# Fitting a minibinder to the polar loops of a cupin domain

The site on this target, a cupin type-2 domain-containing protein from the Bacteroidota/Chlorobiota group, posed a problem of mixed chemistry. Loops bearing tyrosine and histidine lay alongside acidic side chains and small hydrophobic patches, so a binder had to cover nonpolar surface without leaving polar groups stranded.

Target sequence: MKSFGASEEFLLDENQEWEKVGEGVQRKIMGYDDKIMLVKVKFDEGGIGYEHSHYHSQTTYVASGEFEFMIGGVTKTVKEGDSVYMPPHVPHGATCTKSGILIDVFSPIREDFMLK

Starting minibinder, 73 residues: SERRRMEKAHKIAKKLAKEVKKAFEKLGYEVLGVDENVKIDGSIILAVYVYDPKKKEEEKFFINVEVPEELLR

Modelled complex:
Amino acid sequence: MKSFGASEEFLLDENQEWEKVGEGVQRKIMGYDDKIMLVKVKFDEGGIGYEHSHYHSQTTYVASGEFEFMIGGVTKTVKEGDSVYMPPHVPHGATCTKSGILIDVFSPIREDFMLK
Amino acid sequence: SERRRMEKAHKIAKKLAKEVKKAFEKLGYEVLGVDENVKIDGSIILAVYVYDPKKKEEEKFFINVEVPEELLR
Repeated sequence: MKSFGASEEFLLDENQEWEKVGEGVQRKIMGYDDKIMLVKVKFDEGGIGYEHSHYHSQTTYVASGEFEFMIGGVTKTVKEGDSVYMPPHVPHGATCTKSGILIDVFSPIREDFMLK
Repeated sequence: SERRRMEKAHKIAKKLAKEVKKAFEKLGYEVLGVDENVKIDGSIILAVYVYDPKKKEEEKFFINVEVPEELLR
């Protein structure tokens, strides 16, 4: 079983690097320990968060932009200021319709984001 | 295209996750979930979350899969 410890307490945005994780999709890990992880995901218009499910509970806050979000077969448009909740194992995905940023919070840590 | 390539990788990942679940069940684990993480290069990480009834503990396994390029075309 792997352990990644915890991040620093202060994660200043300018000191974190974007990682490309898909066409028009980039990610920054913005804090974590074994119980929680926060990530920032930047989407260009048309970028796809492919449908998947995971063990973790997830909430997502729309910091900017507009997205078509599917959760458990239900699709809604969400925009700046909105949030969504994905229970464990519920299929979900998103398509960015206006460039923006999602803030994802997972519990527990997404260790798979930290593997090489 | 990159989008079609990624779609193929995601389909492969879902199929692999189903088979990995079966394999861990045959080994005596209770499978709590198998998550797929498809990376930009088309490789796949499968995260397997299980309960081991013999140890009475939850355990995690990570499987890295390098997908041959011909399967992504």

All structures and binding outcomes here were computed, not measured. Each trial mutated the current lead, the best binder up to that point.

## Trial 1: Arg3Val and Leu32Phe

With Arg3Val and Leu32Phe, predicted affinity fell below that of the starting design. In the binder's first helix, Arg3 had hydrogen-bonded to the target's Gly46 backbone and rested on its Ile48. Leu32, in the first strand, had met target Tyr55 and His89. Valine could not supply arginine's hydrogen bond, but the complex was too uncertain to assign blame.

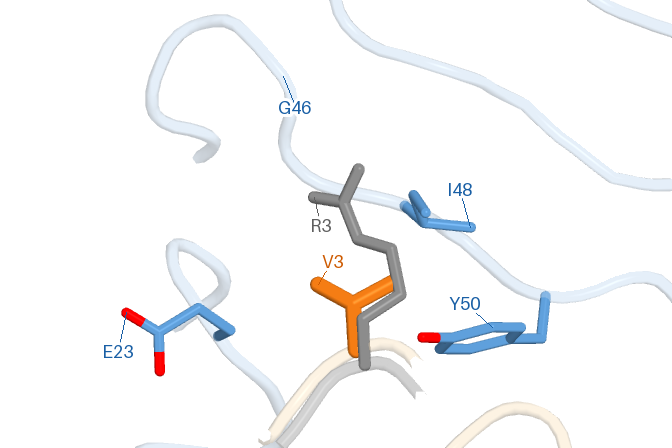
Arg3Val, with the old side chain gray, the new one orange, and target Glu23, Gly46, Ile48 and Tyr50 blue. Only one of the repeated predictions is pictured each time, with dashes for its possible hydrogen bonds; a bond that most other predictions lack is treated as absent in the text.

## Trial 2: Asp35Thr, Asn37Trp and Tyr49Ile

Once Asp35Thr, Asn37Trp and Tyr49Ile were introduced, modelled binding became far weaker. Binder Asp35 had hydrogen-bonded to the backbone of target Tyr55, a residue that binder Tyr49 also contacted, and binder Asn37 had bonded to target Asp112. No reliable binding mode remained, perhaps because neighboring anchors changed together.

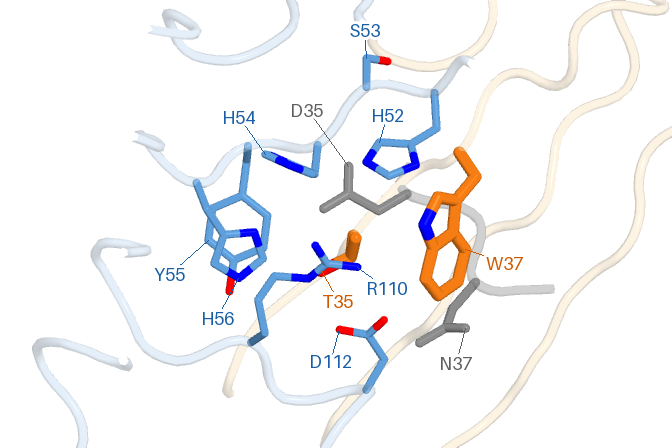
Asp35Thr and Asn37Trp with target His54, Tyr55 and Asp112.

## Trial 3: Leu32Phe, Glu36Ile and Lys60Arg

The Leu32Phe, Glu36Ile and Lys60Arg mutant was predicted to be strongly affinity-reducing. Binder Lys60, in the third strand, had formed a salt bridge with target Glu111, while Glu36 had only grazed target His52. Arginine preserved the charge, yet the binder could not be placed reliably. Leu32Phe had now accompanied two losses, though never alone.

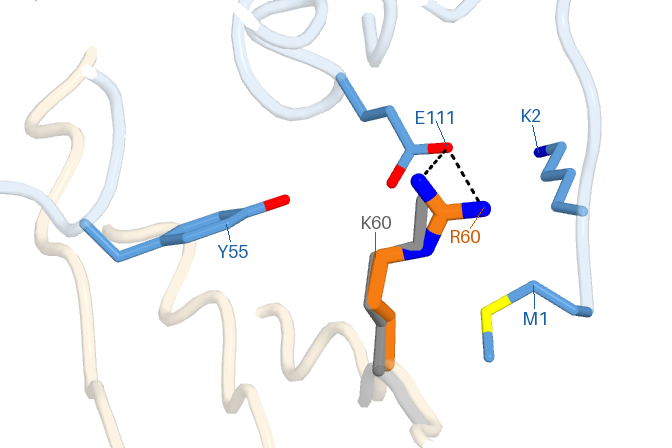
Lys60Arg with target Met1, Tyr55 and Glu111.

## Trial 4: Gly33Arg and Asn37Arg

In the Gly33Arg and Asn37Arg variant, the binder's predicted hold was far weaker. Binder Gly33 had lain just within reach of target His89, and Asn37 against target Asp112. Although arginine could in principle pair with that aspartate, no convincing complex emerged. Two long side chains may have crowded the first strand's contact face.

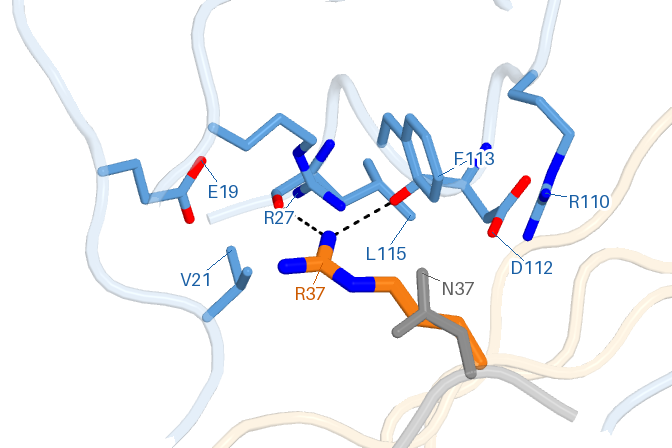
Asn37Arg with target Arg110, Asp112 and Phe113.

## Trial 5: Lys14Val, Asn37Leu and Glu58Asn

With Lys14Val, Asn37Leu and Glu58Asn, computed affinity dropped sharply against the current lead. The original side chains had hydrogen-bonded to the target's Glu51 backbone, Asp112 and Tyr55, respectively. The new geometry was uncertain, and the three effects could not be separated.

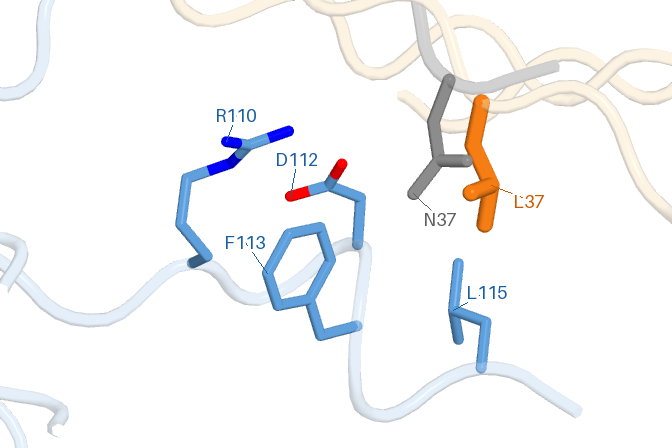
Asn37Leu with target Asp112, Phe113 and Leu115.

## Trial 6: Gly33Leu and Glu59Leu

Once it carried Gly33Leu and Glu59Leu, the design was expected to bind far more weakly. Its placement became unreliable. Binder Glu59 had made no lasting target contact, so bulk at position 33, beside target His89, was a plausible cause, although an effect on the binder's fold remained possible.

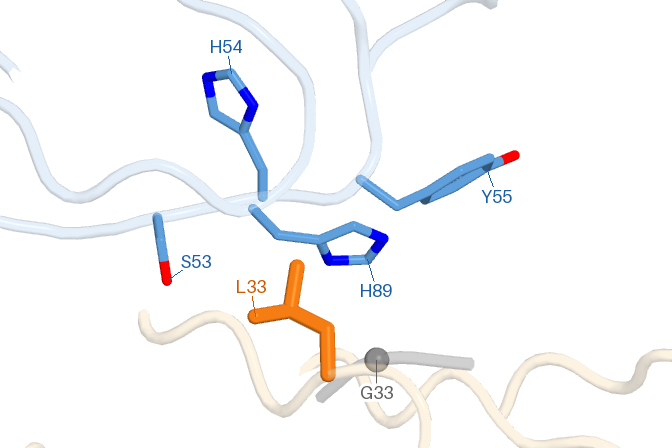
Gly33Leu with target His54, Tyr55 and His89.

## Trial 7: Arg3Leu, Asp35Glu and Tyr49Gln

The prediction classed Arg3Leu, Asp35Glu and Tyr49Gln together as strongly affinity-reducing. No trustworthy arrangement was found. Leucine could not reproduce the hydrogen bond to target Gly46, while a longer acid and the loss of an aromatic ring may have spoiled the fit around target Tyr55.

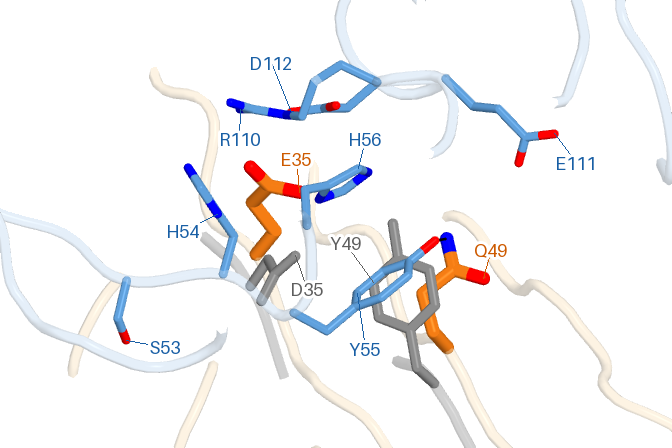
Asp35Glu and Tyr49Gln with target His54, Tyr55 and His56.

## Trial 8: His10Gln and Glu58Tyr

In the His10Gln and Glu58Tyr variant, the modelled hold was essentially unchanged, and neither mutation was kept. Glutamine lay against target Tyr50 as histidine had. Binder Tyr58 gave up glutamate's hydrogen bond to target Tyr55 and merely brushed target Met1, suggesting that this bond was dispensable.

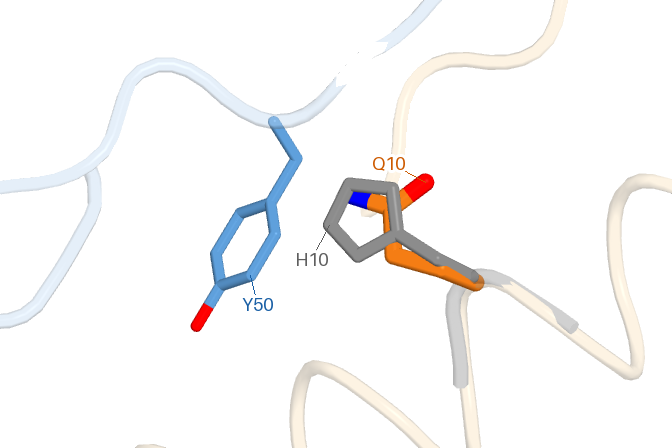
His10Gln with target Tyr50.

## Trial 9: Glu7Asp

With Glu7Asp, predicted affinity stayed about level with the current lead. The shorter helix side chain turned a glancing contact with target Tyr50 into a hydrogen bond. Binder Asn37 gained a bond to the target's Asp112 backbone, while binder Lys60 left target Met1. These changes may have balanced, and the mutation was not adopted here.

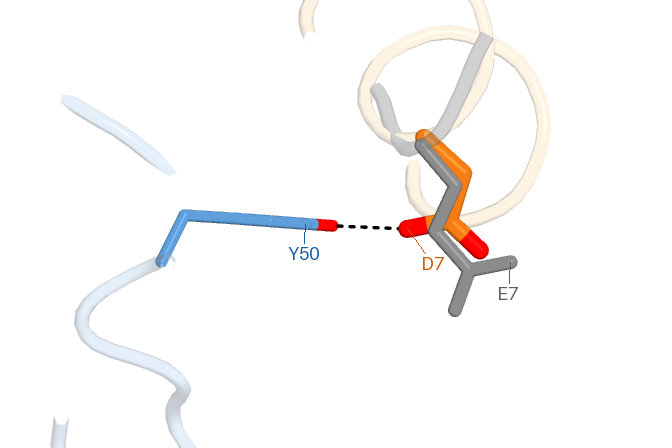
Glu7Asp with target Tyr50.

## Trial 10: Asn37Ser, Ile45Leu and Tyr49Phe

Once Asn37Ser, Ile45Leu and Tyr49Phe were introduced, computed binding weakened. Each replacement kept its target partner: Asp112, Leu115 and Tyr55, respectively. Leu45 even reached target Asp112. However, binder Leu32 lost its packing against target Tyr55, and binder Phe62 against target Asp112, so these conservative changes may have disturbed the wider fit.

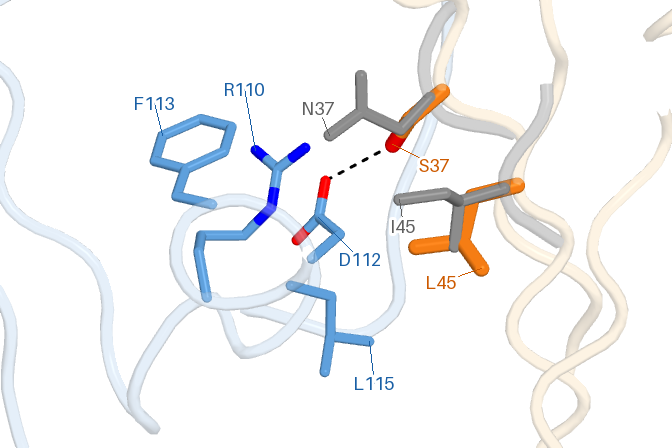
Asn37Ser and Ile45Leu with target Asp112 and Leu115.

## Trial 11: Tyr49Arg and Glu59Gly

The Tyr49Arg and Glu59Gly mutant was modelled as strongly affinity-reducing. It had no dependable docked arrangement. A flexible cation replaced the second-strand ring that had leaned on target Tyr55, and glycine may have loosened the third strand. Either could have caused the loss.

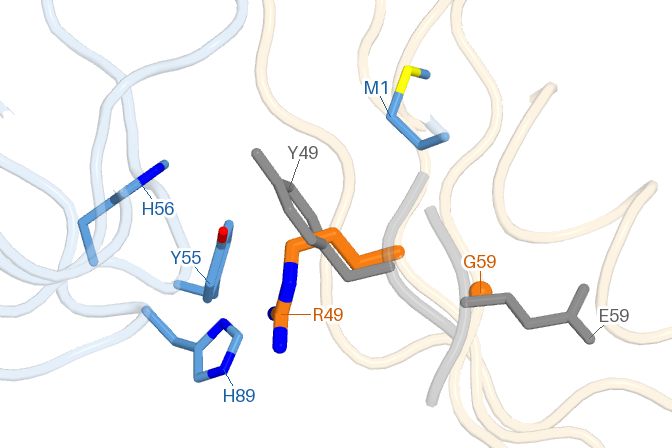
Tyr49Arg and Glu59Gly with target Tyr55, His56 and His89.

## Trial 12: Arg3Tyr, Gly33Thr and Glu58Trp

In the Arg3Tyr, Gly33Thr and Glu58Trp variant, the expected hold was weaker. The new contacts could not be established. Losing arginine's bond to target Gly46, or placing a branched side chain near target His89, may have contributed, as may tryptophan's bulk.

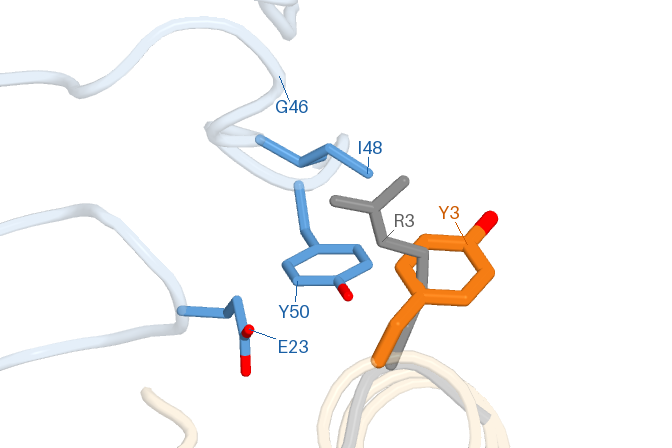
Arg3Tyr with target Glu23, Gly46 and Ile48.

## Trial 13: Lys14Arg, Asp35Thr and Glu36Met

With Lys14Arg, Asp35Thr and Glu36Met, predicted affinity diminished. Arg14 and Thr35 preserved the bonds to the target backbone at Glu51 and Tyr55. Thr35 added a bond to target His56, the Met36 backbone bonded to target Arg110, and the binder's helix gained salt bridges. Target Asp112, however, lost its hydrogen bond to binder Asn37 and its packing with binder Phe62, which may have outweighed the new polar contacts.

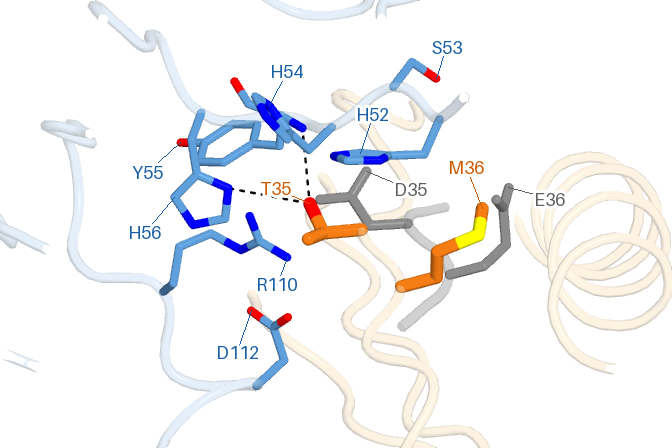
Asp35Thr and Glu36Met with target Tyr55, His56, Arg110 and Asp112.

## Trial 14: Glu58Leu

Once Glu58Leu was introduced, modelled binding was neither appreciably tighter nor weaker. Leucine lost the hydrogen bond to target Tyr55 and found no stable partner, supporting the inference from trial 8 that this bond added little. The starting design remained the current lead.

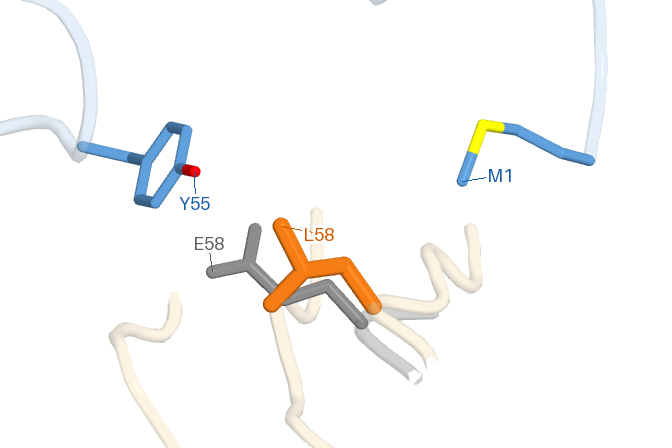
Glu58Leu with target Met1 and Tyr55.

## Trial 15: Lys14Leu and Ile40Leu

The Lys14Leu and Ile40Leu mutant was predicted to be strongly affinity-reducing. Ile40, in a binder loop, had covered target Lys20, Val21 and Gly22, but the mutant's position was unresolved. As in trial 5, binder residue 14 could no longer donate a side-chain hydrogen bond to target Glu51, a possible shared cause.

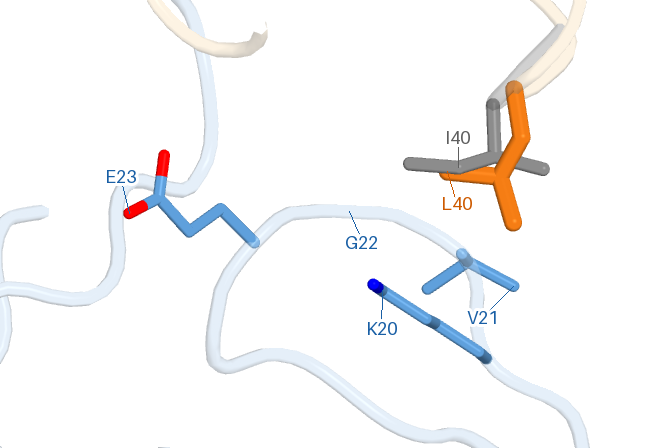
Ile40Leu with target Lys20, Val21 and Gly22.

## Trial 16: Gly33Ser

In the Gly33Ser variant, the predicted hold was stronger, and this became the current lead. Where glycine had only skimmed target His89, serine nestled against target Tyr55 and hydrogen-bonded to its backbone. Binder Glu2 also gained a salt bridge to target Lys20, while binder Lys60 left target Met1. A small hydroxyl-bearing residue apparently fitted where arginine, leucine and threonine may have been too bulky.

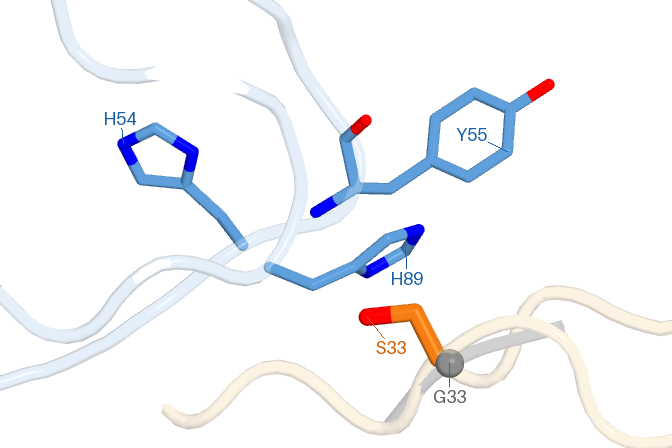
Gly33Ser with target His54, Tyr55 and His89.

## Trial 17: Glu2Leu and Asn37Leu

With Glu2Leu and Asn37Leu added, computed affinity improved, and both were carried forward. Leu2 gave up the salt bridge to target Lys20 but removed a negative charge beside target Glu23, packing against that residue and the adjacent Gly22. Leu37 traded hydrogen bonds to target Asp112 for packing across target Asp112 and Phe113. Relief of repulsion, added nonpolar contact or both could explain the gain. Asn37Leu had also appeared in trial 5, suggesting that the loss there depended on its companions or background.

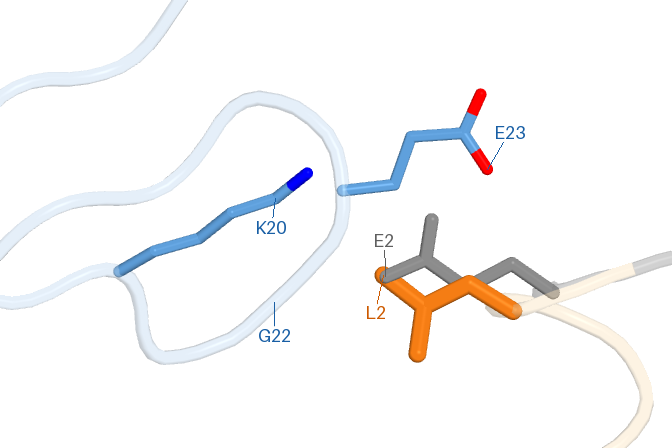
Glu2Leu with target Lys20, Gly22 and Glu23.

## Trial 18: Glu7Asp, Val38Pro and Ile40Val

Once Glu7Asp, Val38Pro and Ile40Val were introduced, predicted binding tightened, and all three were kept. Asp7 hydrogen-bonded to target Tyr50, Val40 maintained contact with target Lys20 and Val21, and binder Lys39 gained a bond to the target's Leu115 backbone. Residue 38 had no persistent target contact before or after, though proline may have shaped the binder's backbone. Glu7Asp alone had been neutral in the starting design, and no single mutation could be credited.

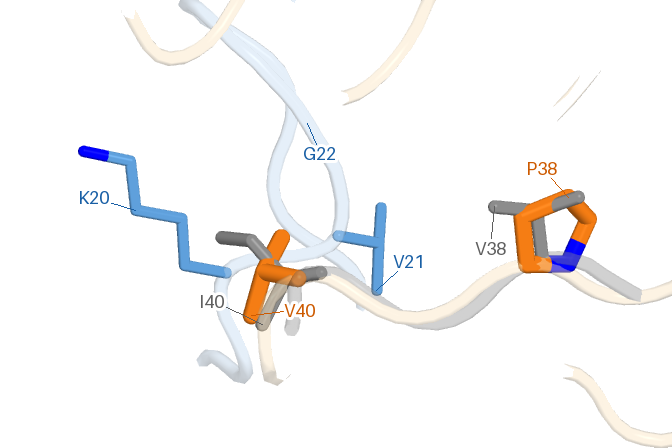
Ile40Val and Val38Pro with target Lys20, Val21 and Gly22.

## What the target wants from a binder

The best design combined Glu2Leu, Glu7Asp, Gly33Ser, Asn37Leu, Val38Pro and Ile40Val. It was predicted to bind far better than the start, with a confidently modelled interface.

Final sequence: SLRRRMDKAHKIAKKLAKEVKKAFEKLGYEVLSVDELPKVDGSIILAVYVYDPKKKEEEKFFINVEVPEELLR

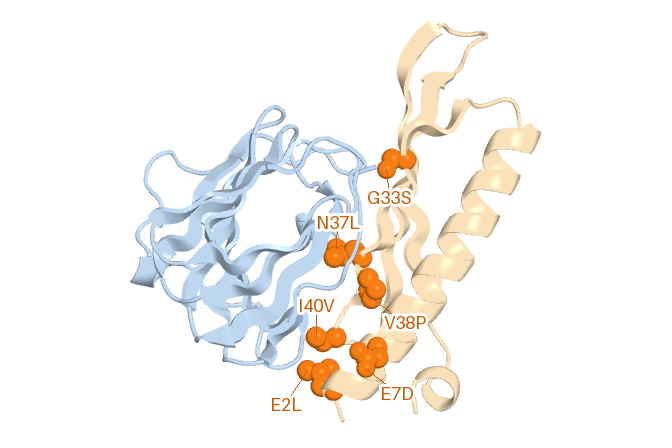
The whole final complex, with the target pale blue, the binder pale orange and side chains that differ from the start as orange spheres.

The predictions favored short polar side chains at binder positions 33 and 35, bonding to the backbone of target Tyr55, with binder Tyr49 packed alongside. Gly33Ser was the only gain isolated to one mutation. Around target residues 111 to 115, they favored nonpolar cover from binder Leu37, Ile45 and Phe62, edged by polar contacts from Lys39 and Lys60.

In the favored design, binder Leu2 and Val40 gave the target's Lys20 to Glu23 stretch uncharged partners. Binder Met6, Asp7 and His10 surrounded target Tyr50, while the long donors Arg3 and Lys14 reached the target backbone. Binder position 58 appeared tolerant.

The predictions disfavored variants with bulk at binder positions 32 or 33, hydrophobic replacements at 3 or 14, or no aromatic ring at 49, although each warning came from combined mutations. Extra hydrogen bonds did not reliably raise predicted affinity, so each is best judged alongside the packing it preserves or displaces.